# Mutating a minibinder against a Phascolarctobacterium cupin domain protein

The target was a cupin domain protein from Phascolarctobacterium, and the binder was a helical miniprotein of 94 residues.

Target sequence: MIVTERKTDIFERRAGGKGNTIMEHIVDEKVYGGKIAAYARVILKPGCSLGYHKHEGTSETIYILQGTALYNDNGTESTLTAGAVVFCPEGESHSIENIGQDDLLAMALIVNEK

Starting binder sequence: MSVAEIEREAREALRRLSPEQLAEFRRGSAIAIRVIRKDPAAAADPEKMFRILSDIARRSGLLSEVLRKYRAAMESRGEPFDAAGFAEFLRRLQ

The target site spanned strand residues, including Leu70, Glu77, Ser78, Thr79 and Glu97, and loop residues, including Pro46, Thr68, Thr81 and the stretch from Ile99 to Asp102.

All structures and binding effects here were computed, not measured. Each variant was made from the current lead, the best design up to that point, and compared with it. The first lead was the starting binder, which could not be placed reliably on the target.

## Variant 1: I31Q and K38R

With I31Q and K38R, the complex was predicted to form more readily. A defined pose emerged in which, from binder helix 2, Gln31 rested against target Ile99 and Arg38 made a salt bridge with target Glu77. Lysine is also positive, so any advantage of arginine may have come from its reach and broad guanidinium group. The mutations were not separated here, and both entered the new lead.

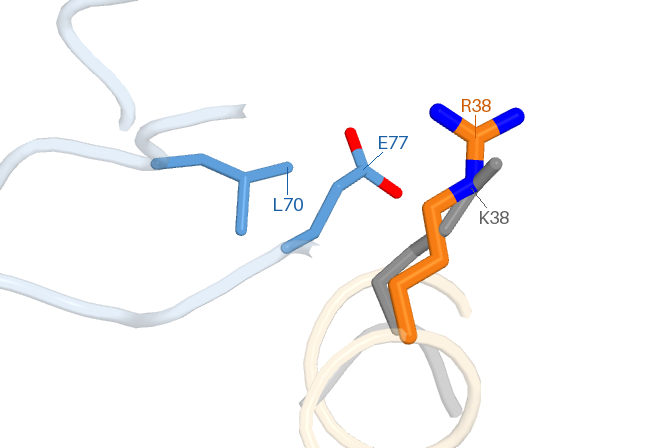
K38R beside target Leu70 and Glu77, with the old side chain in gray, the new one in orange and target residues in blue. These views use one predicted model apiece and draw its polar contacts as dashes; a bond that most other predictions lack is treated as absent in the text.

## Variant 2: D55L

D55L was worth a look, because it greatly impaired predicted binding. Asp55, in binder helix 4, had hydrogen-bonded to target Thr68 and the Gln101 backbone while lying against Gly100. With leucine, no reliable pose remained. Losing those bonds probably outweighed any relief from removing a negative charge near target Asp102. The current lead stood.

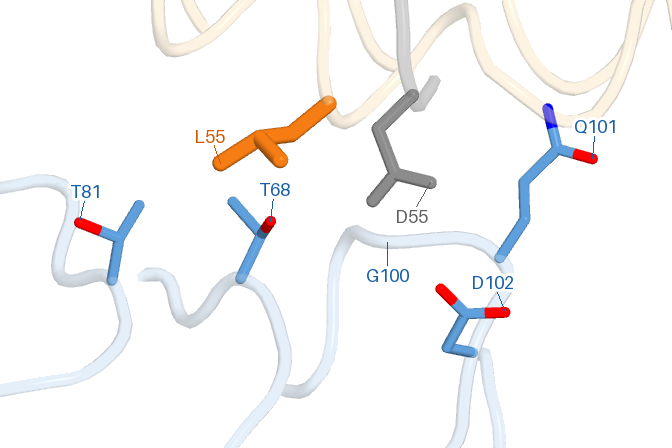
D55L with target Thr68, Thr81, Gly100, Gln101 and Asp102.

## Variant 3: Q21E, E24R and S64Q

When Q21E, E24R and S64Q were made, modelled recognition of the target continued essentially unaltered. Binder positions 21 in helix 2 and 64 in helix 5 made no lasting contact before or after, and the new Arg24 only grazed target Gln101. These positions seemed too peripheral to matter much in this pose, and the mutations were not kept.

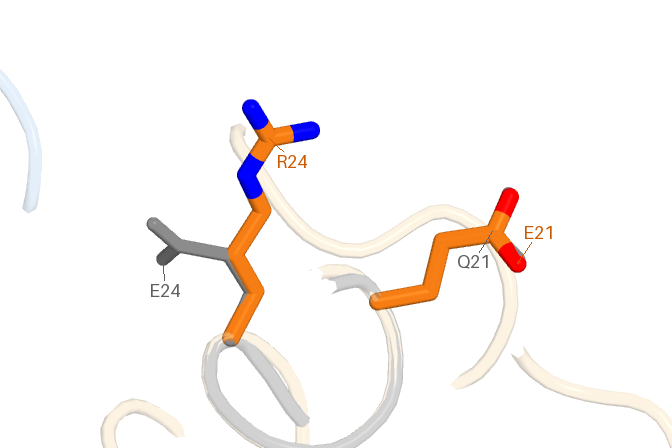
E24R and Q21E, with the old binder overlaid on the new pose and no target residue near enough to draw.

## Variant 4: Q31F and D55R

After Q31F and D55R, the complex was expected to form far less readily. Binder Gln31 had contacted target Ile99, and binder Asp55 had bonded to target Thr68 and Gln101. Phenylalanine might have suited Ile99, and arginine the nearby target Asp102, yet the binder lost its defined placement. Added bulk or lost hydrogen bonds could have been responsible. Neither mutation was retained.

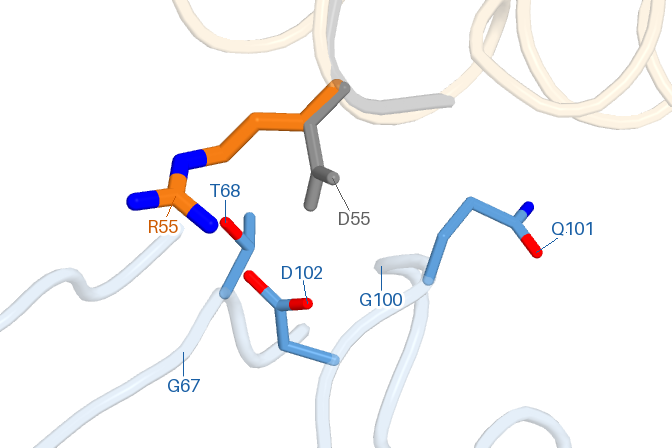
D55R overlaid on the earlier pose, near target Thr68, Gly100, Gln101 and Asp102.

## Variant 5: R38D and I56R

R38D with I56R merited attention, as the pair sharply weakened computed binding. Binder Arg38 had paired with target Glu77, and binder Ile56, in helix 4, had made a backbone hydrogen bond to target Gln101. No dependable pose was found. Aspartate would likely repel Glu77, and arginine at 56 may have been hard to accommodate, but the effects could not be separated. The current lead was unchanged.

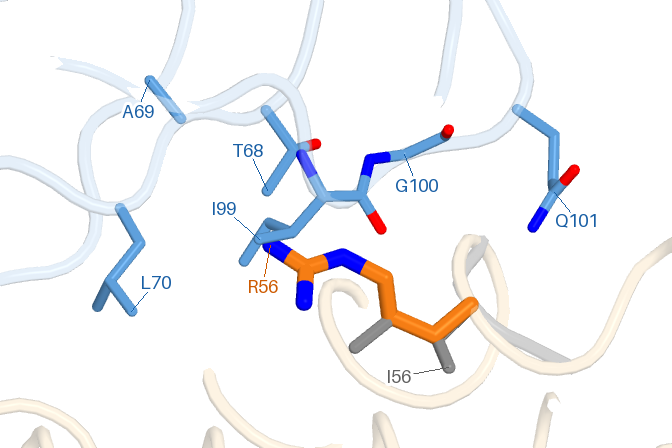
I56R overlaid on the earlier pose, near target Thr68, Leu70, Ile99 and Gln101.

## Variant 6: R38K, I52T and I56L

Once R38K, I52T and I56L were introduced, predicted recognition deteriorated severely. The pose became uncertain, leaving no evidence for the binder's Arg38 salt bridge or Ile56 backbone bond. In helix 4, Ile52 had lain against target Thr68 and Thr79, and threonine offered less nonpolar surface for that role. Lysine kept the charge at 38 but altered its geometry. No single mutation could be blamed, and the set was dropped.

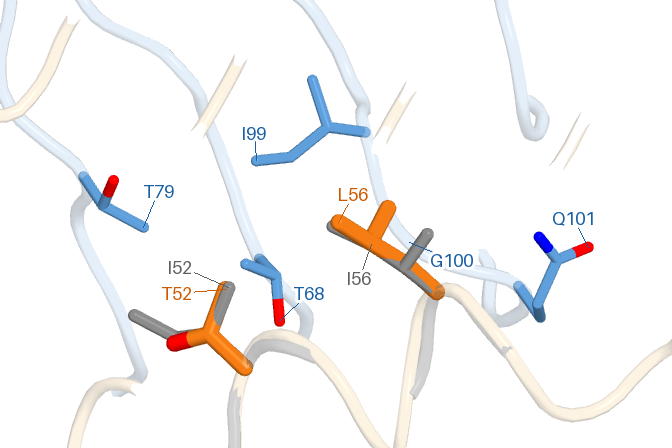
I52T and I56L overlaid on the earlier pose, near target Thr68, Thr79, Ile99 and Gln101.

## Variant 7: R27F and P40K

With R27F and P40K, the complex was predicted to form about as readily as before. In binder helix 2, Arg27 had lacked a lasting contact, whereas Phe27 lay against target Pro46, Gly47 and Gln101. Position 40, in helix 3, stayed out of the interface.

Elsewhere, binder Glu24 gained a backbone hydrogen bond to target Gln101, and target Asp102 gained a salt bridge from binder Arg59 while losing its proximity to binder Asp55. However, binder Lys48 lost its bond to target Thr79, and binder Ile52 left target Thr68. Gains and losses may have cancelled, and the current lead stood.

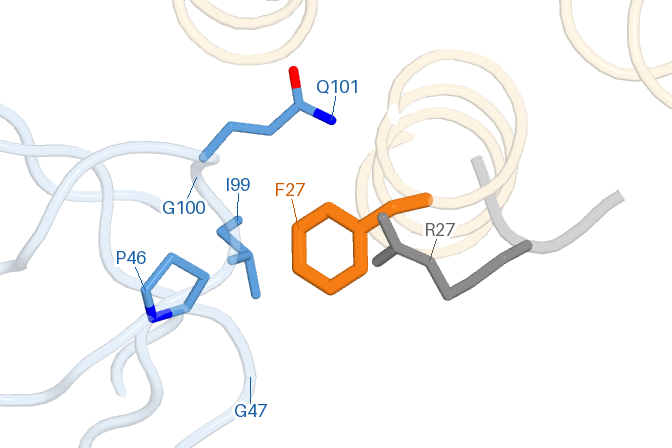
R27F with target Pro46, Gly47, Ile99, Gly100 and Gln101.

## Variant 8: R38A, D39T and R58T

R38A, D39T and R58T were worth noting, because together they badly impaired modelled binding. Binder Arg38 and Arg58, the latter in helix 4, had formed salt bridges with target Glu77 and Asp102, respectively. Asp39, in a binder loop, had touched target Ser78 and hydrogen-bonded to the backbone and side chain of Thr79. Neutral replacements plausibly removed anchors on both sides of the site, and no clear pose survived. The variant was discarded.

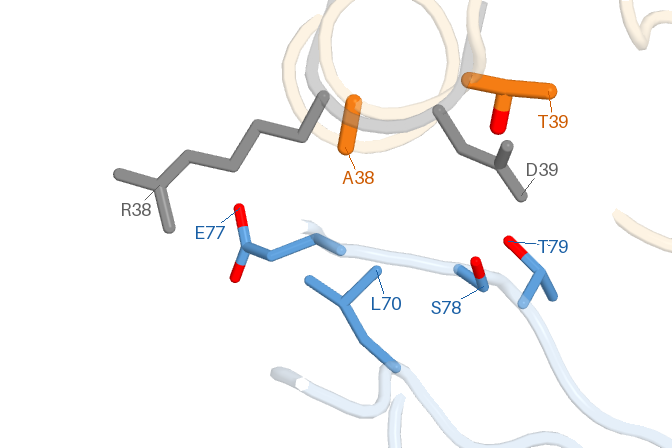
R38A and D39T overlaid on the earlier pose, near target Leu70, Glu77, Ser78 and Thr79.

## Variant 9: K48L, I52E and D55E

When K48L, I52E and D55E were made, computed recognition deteriorated greatly. All lay in binder helix 4, and the variant could not be placed with confidence. Leucine could not reproduce a side-chain bond from Lys48 to the target Thr79 backbone. Glu52 put a charge where isoleucine had met the target's threonines, and Glu55 may have been too long for aspartate's hydrogen bonds. Any of these could have contributed, and none was kept.

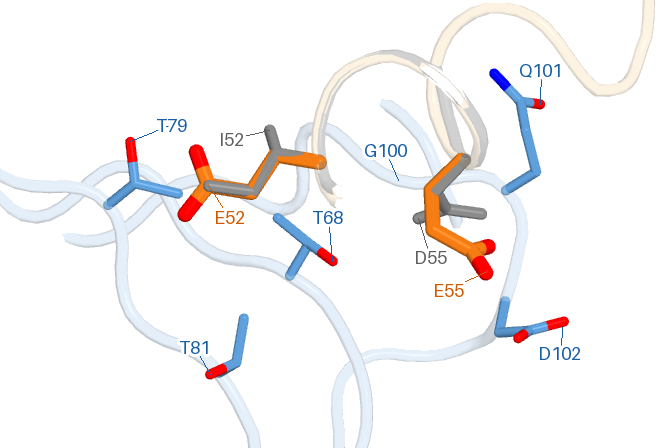
D55E and I52E overlaid on the earlier pose, near target Thr68, Thr79, Gln101 and Asp102.

## Variant 10: K48H and I56S

After K48H and I56S, the complex was expected to form less readily. Binder Lys48 and Ile56 had bonded to target Thr79 and Gln101, respectively, and the new pose was unreliable. Histidine may have lacked lysine's reach. Serine could still make a backbone bond, but it is smaller and polar and may have supported helix 4 less well. The current lead remained.

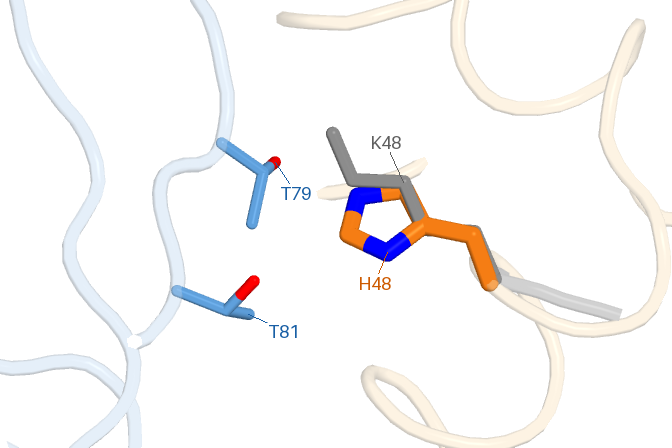
K48H overlaid on the earlier pose, near target Thr79 and Thr81.

## Variant 11: R27F, P40K and I56L

R27F, P40K and I56L deserved a look, since together they improved predicted binding. Binder Leu56 nestled against target Thr68 and Ile99, replacing the Ile56 backbone bond to target Gln101. Binder Phe27 met Gln101, Lys40 made no lasting contact, and the gains and losses elsewhere matched variant 7.

That variant differed only in lacking I56L, so leucine accounted for the improvement in this background. Branching farther from the backbone probably let it fit the target's nonpolar surface better than isoleucine. All three mutations entered the current lead.

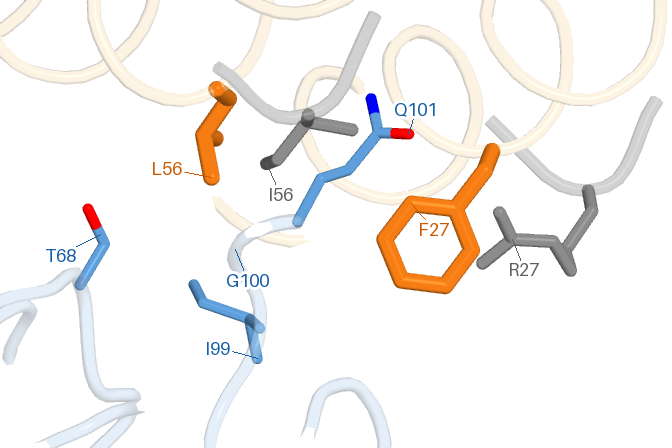
I56L and R27F with target Thr68, Ile99, Gly100 and Gln101.

## Variant 12: D39Y

With D39Y in place, modelled recognition deteriorated drastically. Binder Asp39 had sat against target Ser78 and hydrogen-bonded to Thr79, and tyrosine left no trustworthy pose. A compact carboxylate can accept bonds from both a backbone amide and a hydroxyl, an arrangement that a bulky ring probably could not match. Asp39 was retained.

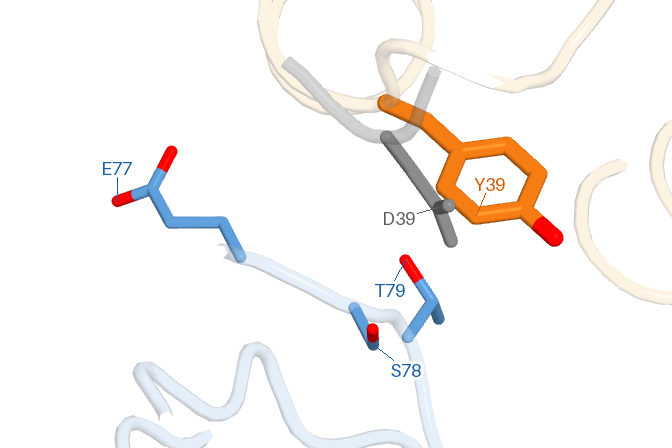
D39Y with target Glu77, Ser78 and Thr79.

## Variant 13: D55L

When the current lead underwent D55L, its complex was predicted to form more readily. By this stage binder Asp55 only brushed target Thr68 and Thr81, and leucine settled against Thr81. The same mutation had been very damaging in variant 2, when aspartate still made hydrogen bonds. With those already gone, leucine apparently added nonpolar contact at little cost. This variant became the current lead.

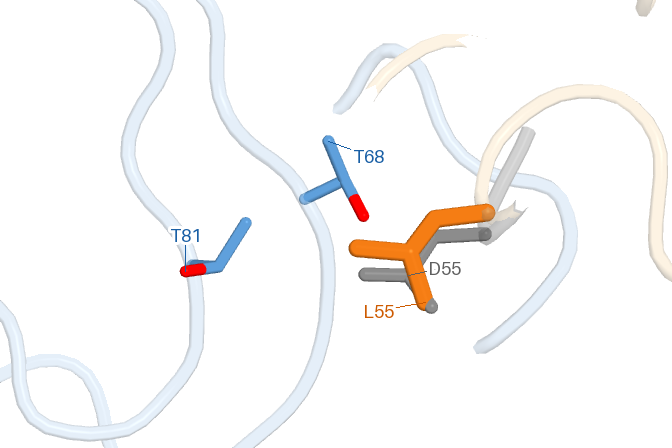
D55L with target Thr68 and Thr81.

## Variant 14: F27R and R38I

F27R with R38I was of interest, because the pair greatly impaired computed binding. Binder Phe27 had by now covered target Ile99, Gly100 and Gln101, whereas arginine reached only Gln101. Binder Ile38 touched target Leu70 and Glu77 but could not form the salt bridge. Reduced loop coverage and lost charge pairing were both plausible causes. The current lead stood.

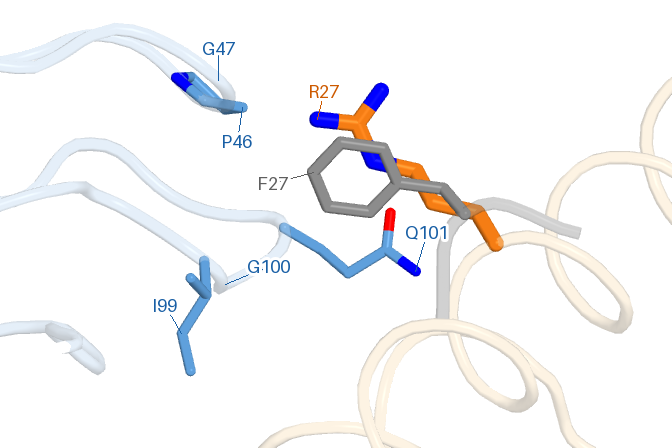
F27R with target Pro46, Gly47, Ile99, Gly100 and Gln101.

## Variant 15: E24R and F81L

Once E24R and F81L were made, predicted recognition improved. Binder position 24 kept its backbone hydrogen bond to target Gln101, and binder loop position 81 had no lasting target contact with either side chain. The contacts did not explain the gain. E24R had also appeared in the neutral variant 3, in a different background, and neither mutation was tested alone. Both joined the current lead.

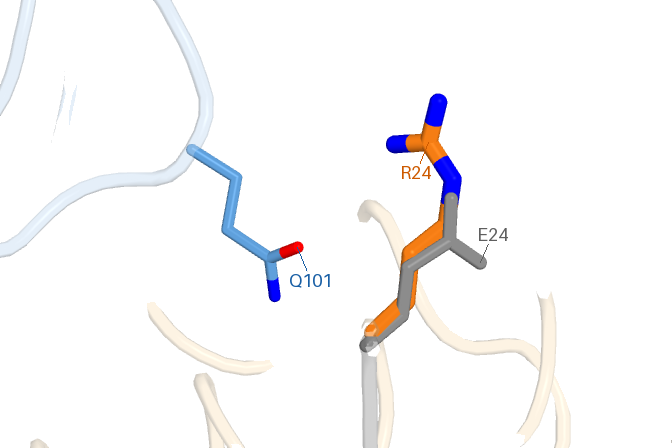
E24R with target Gln101.

## Variant 16: Q31I

With Q31I, the complex was expected to form less readily. The restored isoleucine still touched target Ile99, but binder Arg24 lost its backbone bond to target Gln101, and binder Phe27 lost contact with target Gly100. The β-branched side chain may have shifted how helix 2 met this loop. Gln31 was kept.

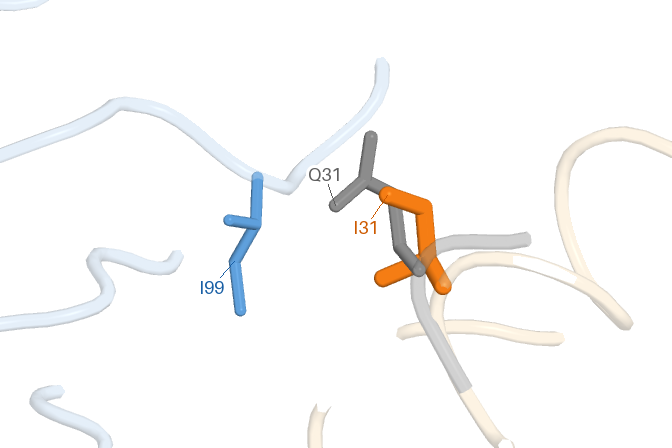
Q31I with target Ile99.

## Variant 17: D39G and R58L

D39G and R58L were worth examining, as together they severely weakened modelled binding. Glycine removed the binder side chain that had engaged target Ser78 and Thr79, and leucine removed a charge paired with target Asp102. No reliable pose remained. The result fitted the sensitivity of position 39 in variant 12, though the share due to R58L was unknown. Neither mutation was kept.

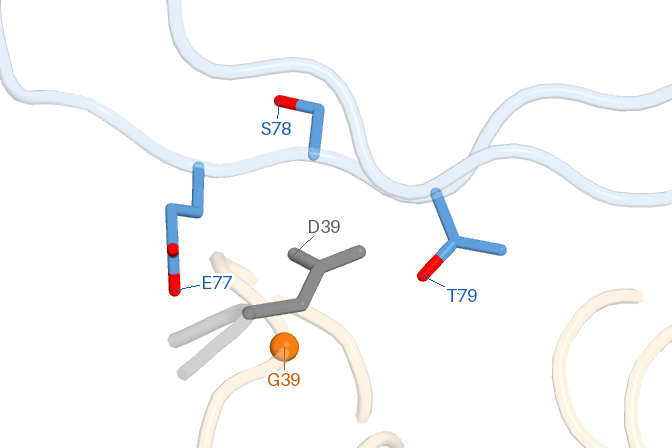
D39G with target Glu77, Ser78 and Thr79.

## The resulting binder

Variant 15 was the best design overall, carrying E24R, R27F, I31Q, K38R, P40K, D55L, I56L and F81L. It was predicted to bind far better than the start, with a confidently modelled interface.

Final binder sequence: MSVAEIEREAREALRRLSPEQLARFRFGSAQAIRVIRRDKAAAADPEKMFRILSLLARRSGLLSEVLRKYRAAMESRGEPLDAAGFAEFLRRLQ

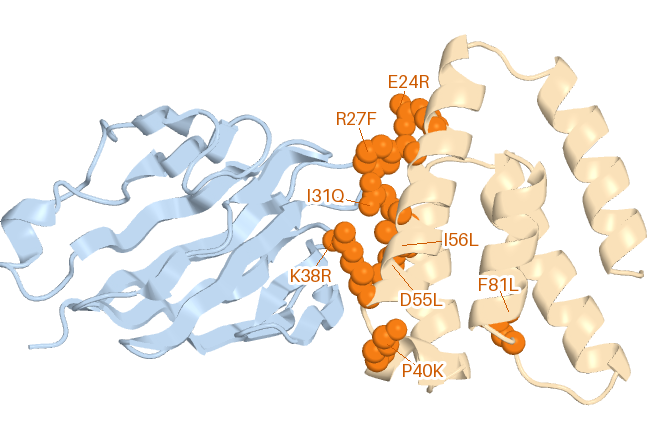
The whole final complex, with the target in pale blue, the binder in pale orange and side chains that differ from the start as orange spheres.

## What this target wants from a binder

The predictions favored arginines facing the target's acidic residues: binder Arg38 with Glu77, Arg34 with Glu97, and Arg58 and Arg59 with Asp102. Every variant that replaced Arg38 or Arg58 fared far worse, though always with other mutations present. Arg59 and Arg34, which also lay near the like-charged target Lys18, were never varied. At binder position 39, the models favored aspartate for hydrogen bonding to target Thr79.

For packing, they favored an aromatic ring at binder position 27 over target Pro46 and Ile99 to Gln101, although adding it with P40K brought no clear gain. They also favored aliphatic side chains along binder helix 4, with Ile52 on target Thr79, Leu55 on Thr81, and Leu56 on Thr68 and Ile99. Greater hydrophobicity did not always help, since glutamine outperformed isoleucine at binder position 31.

The predictions argued against removing the salt bridges, replacing Asp39, or putting polar or charged side chains at binder positions 52 and 56. At position 55, they favored trading aspartate for leucine only after its hydrogen bonds to the target had lapsed.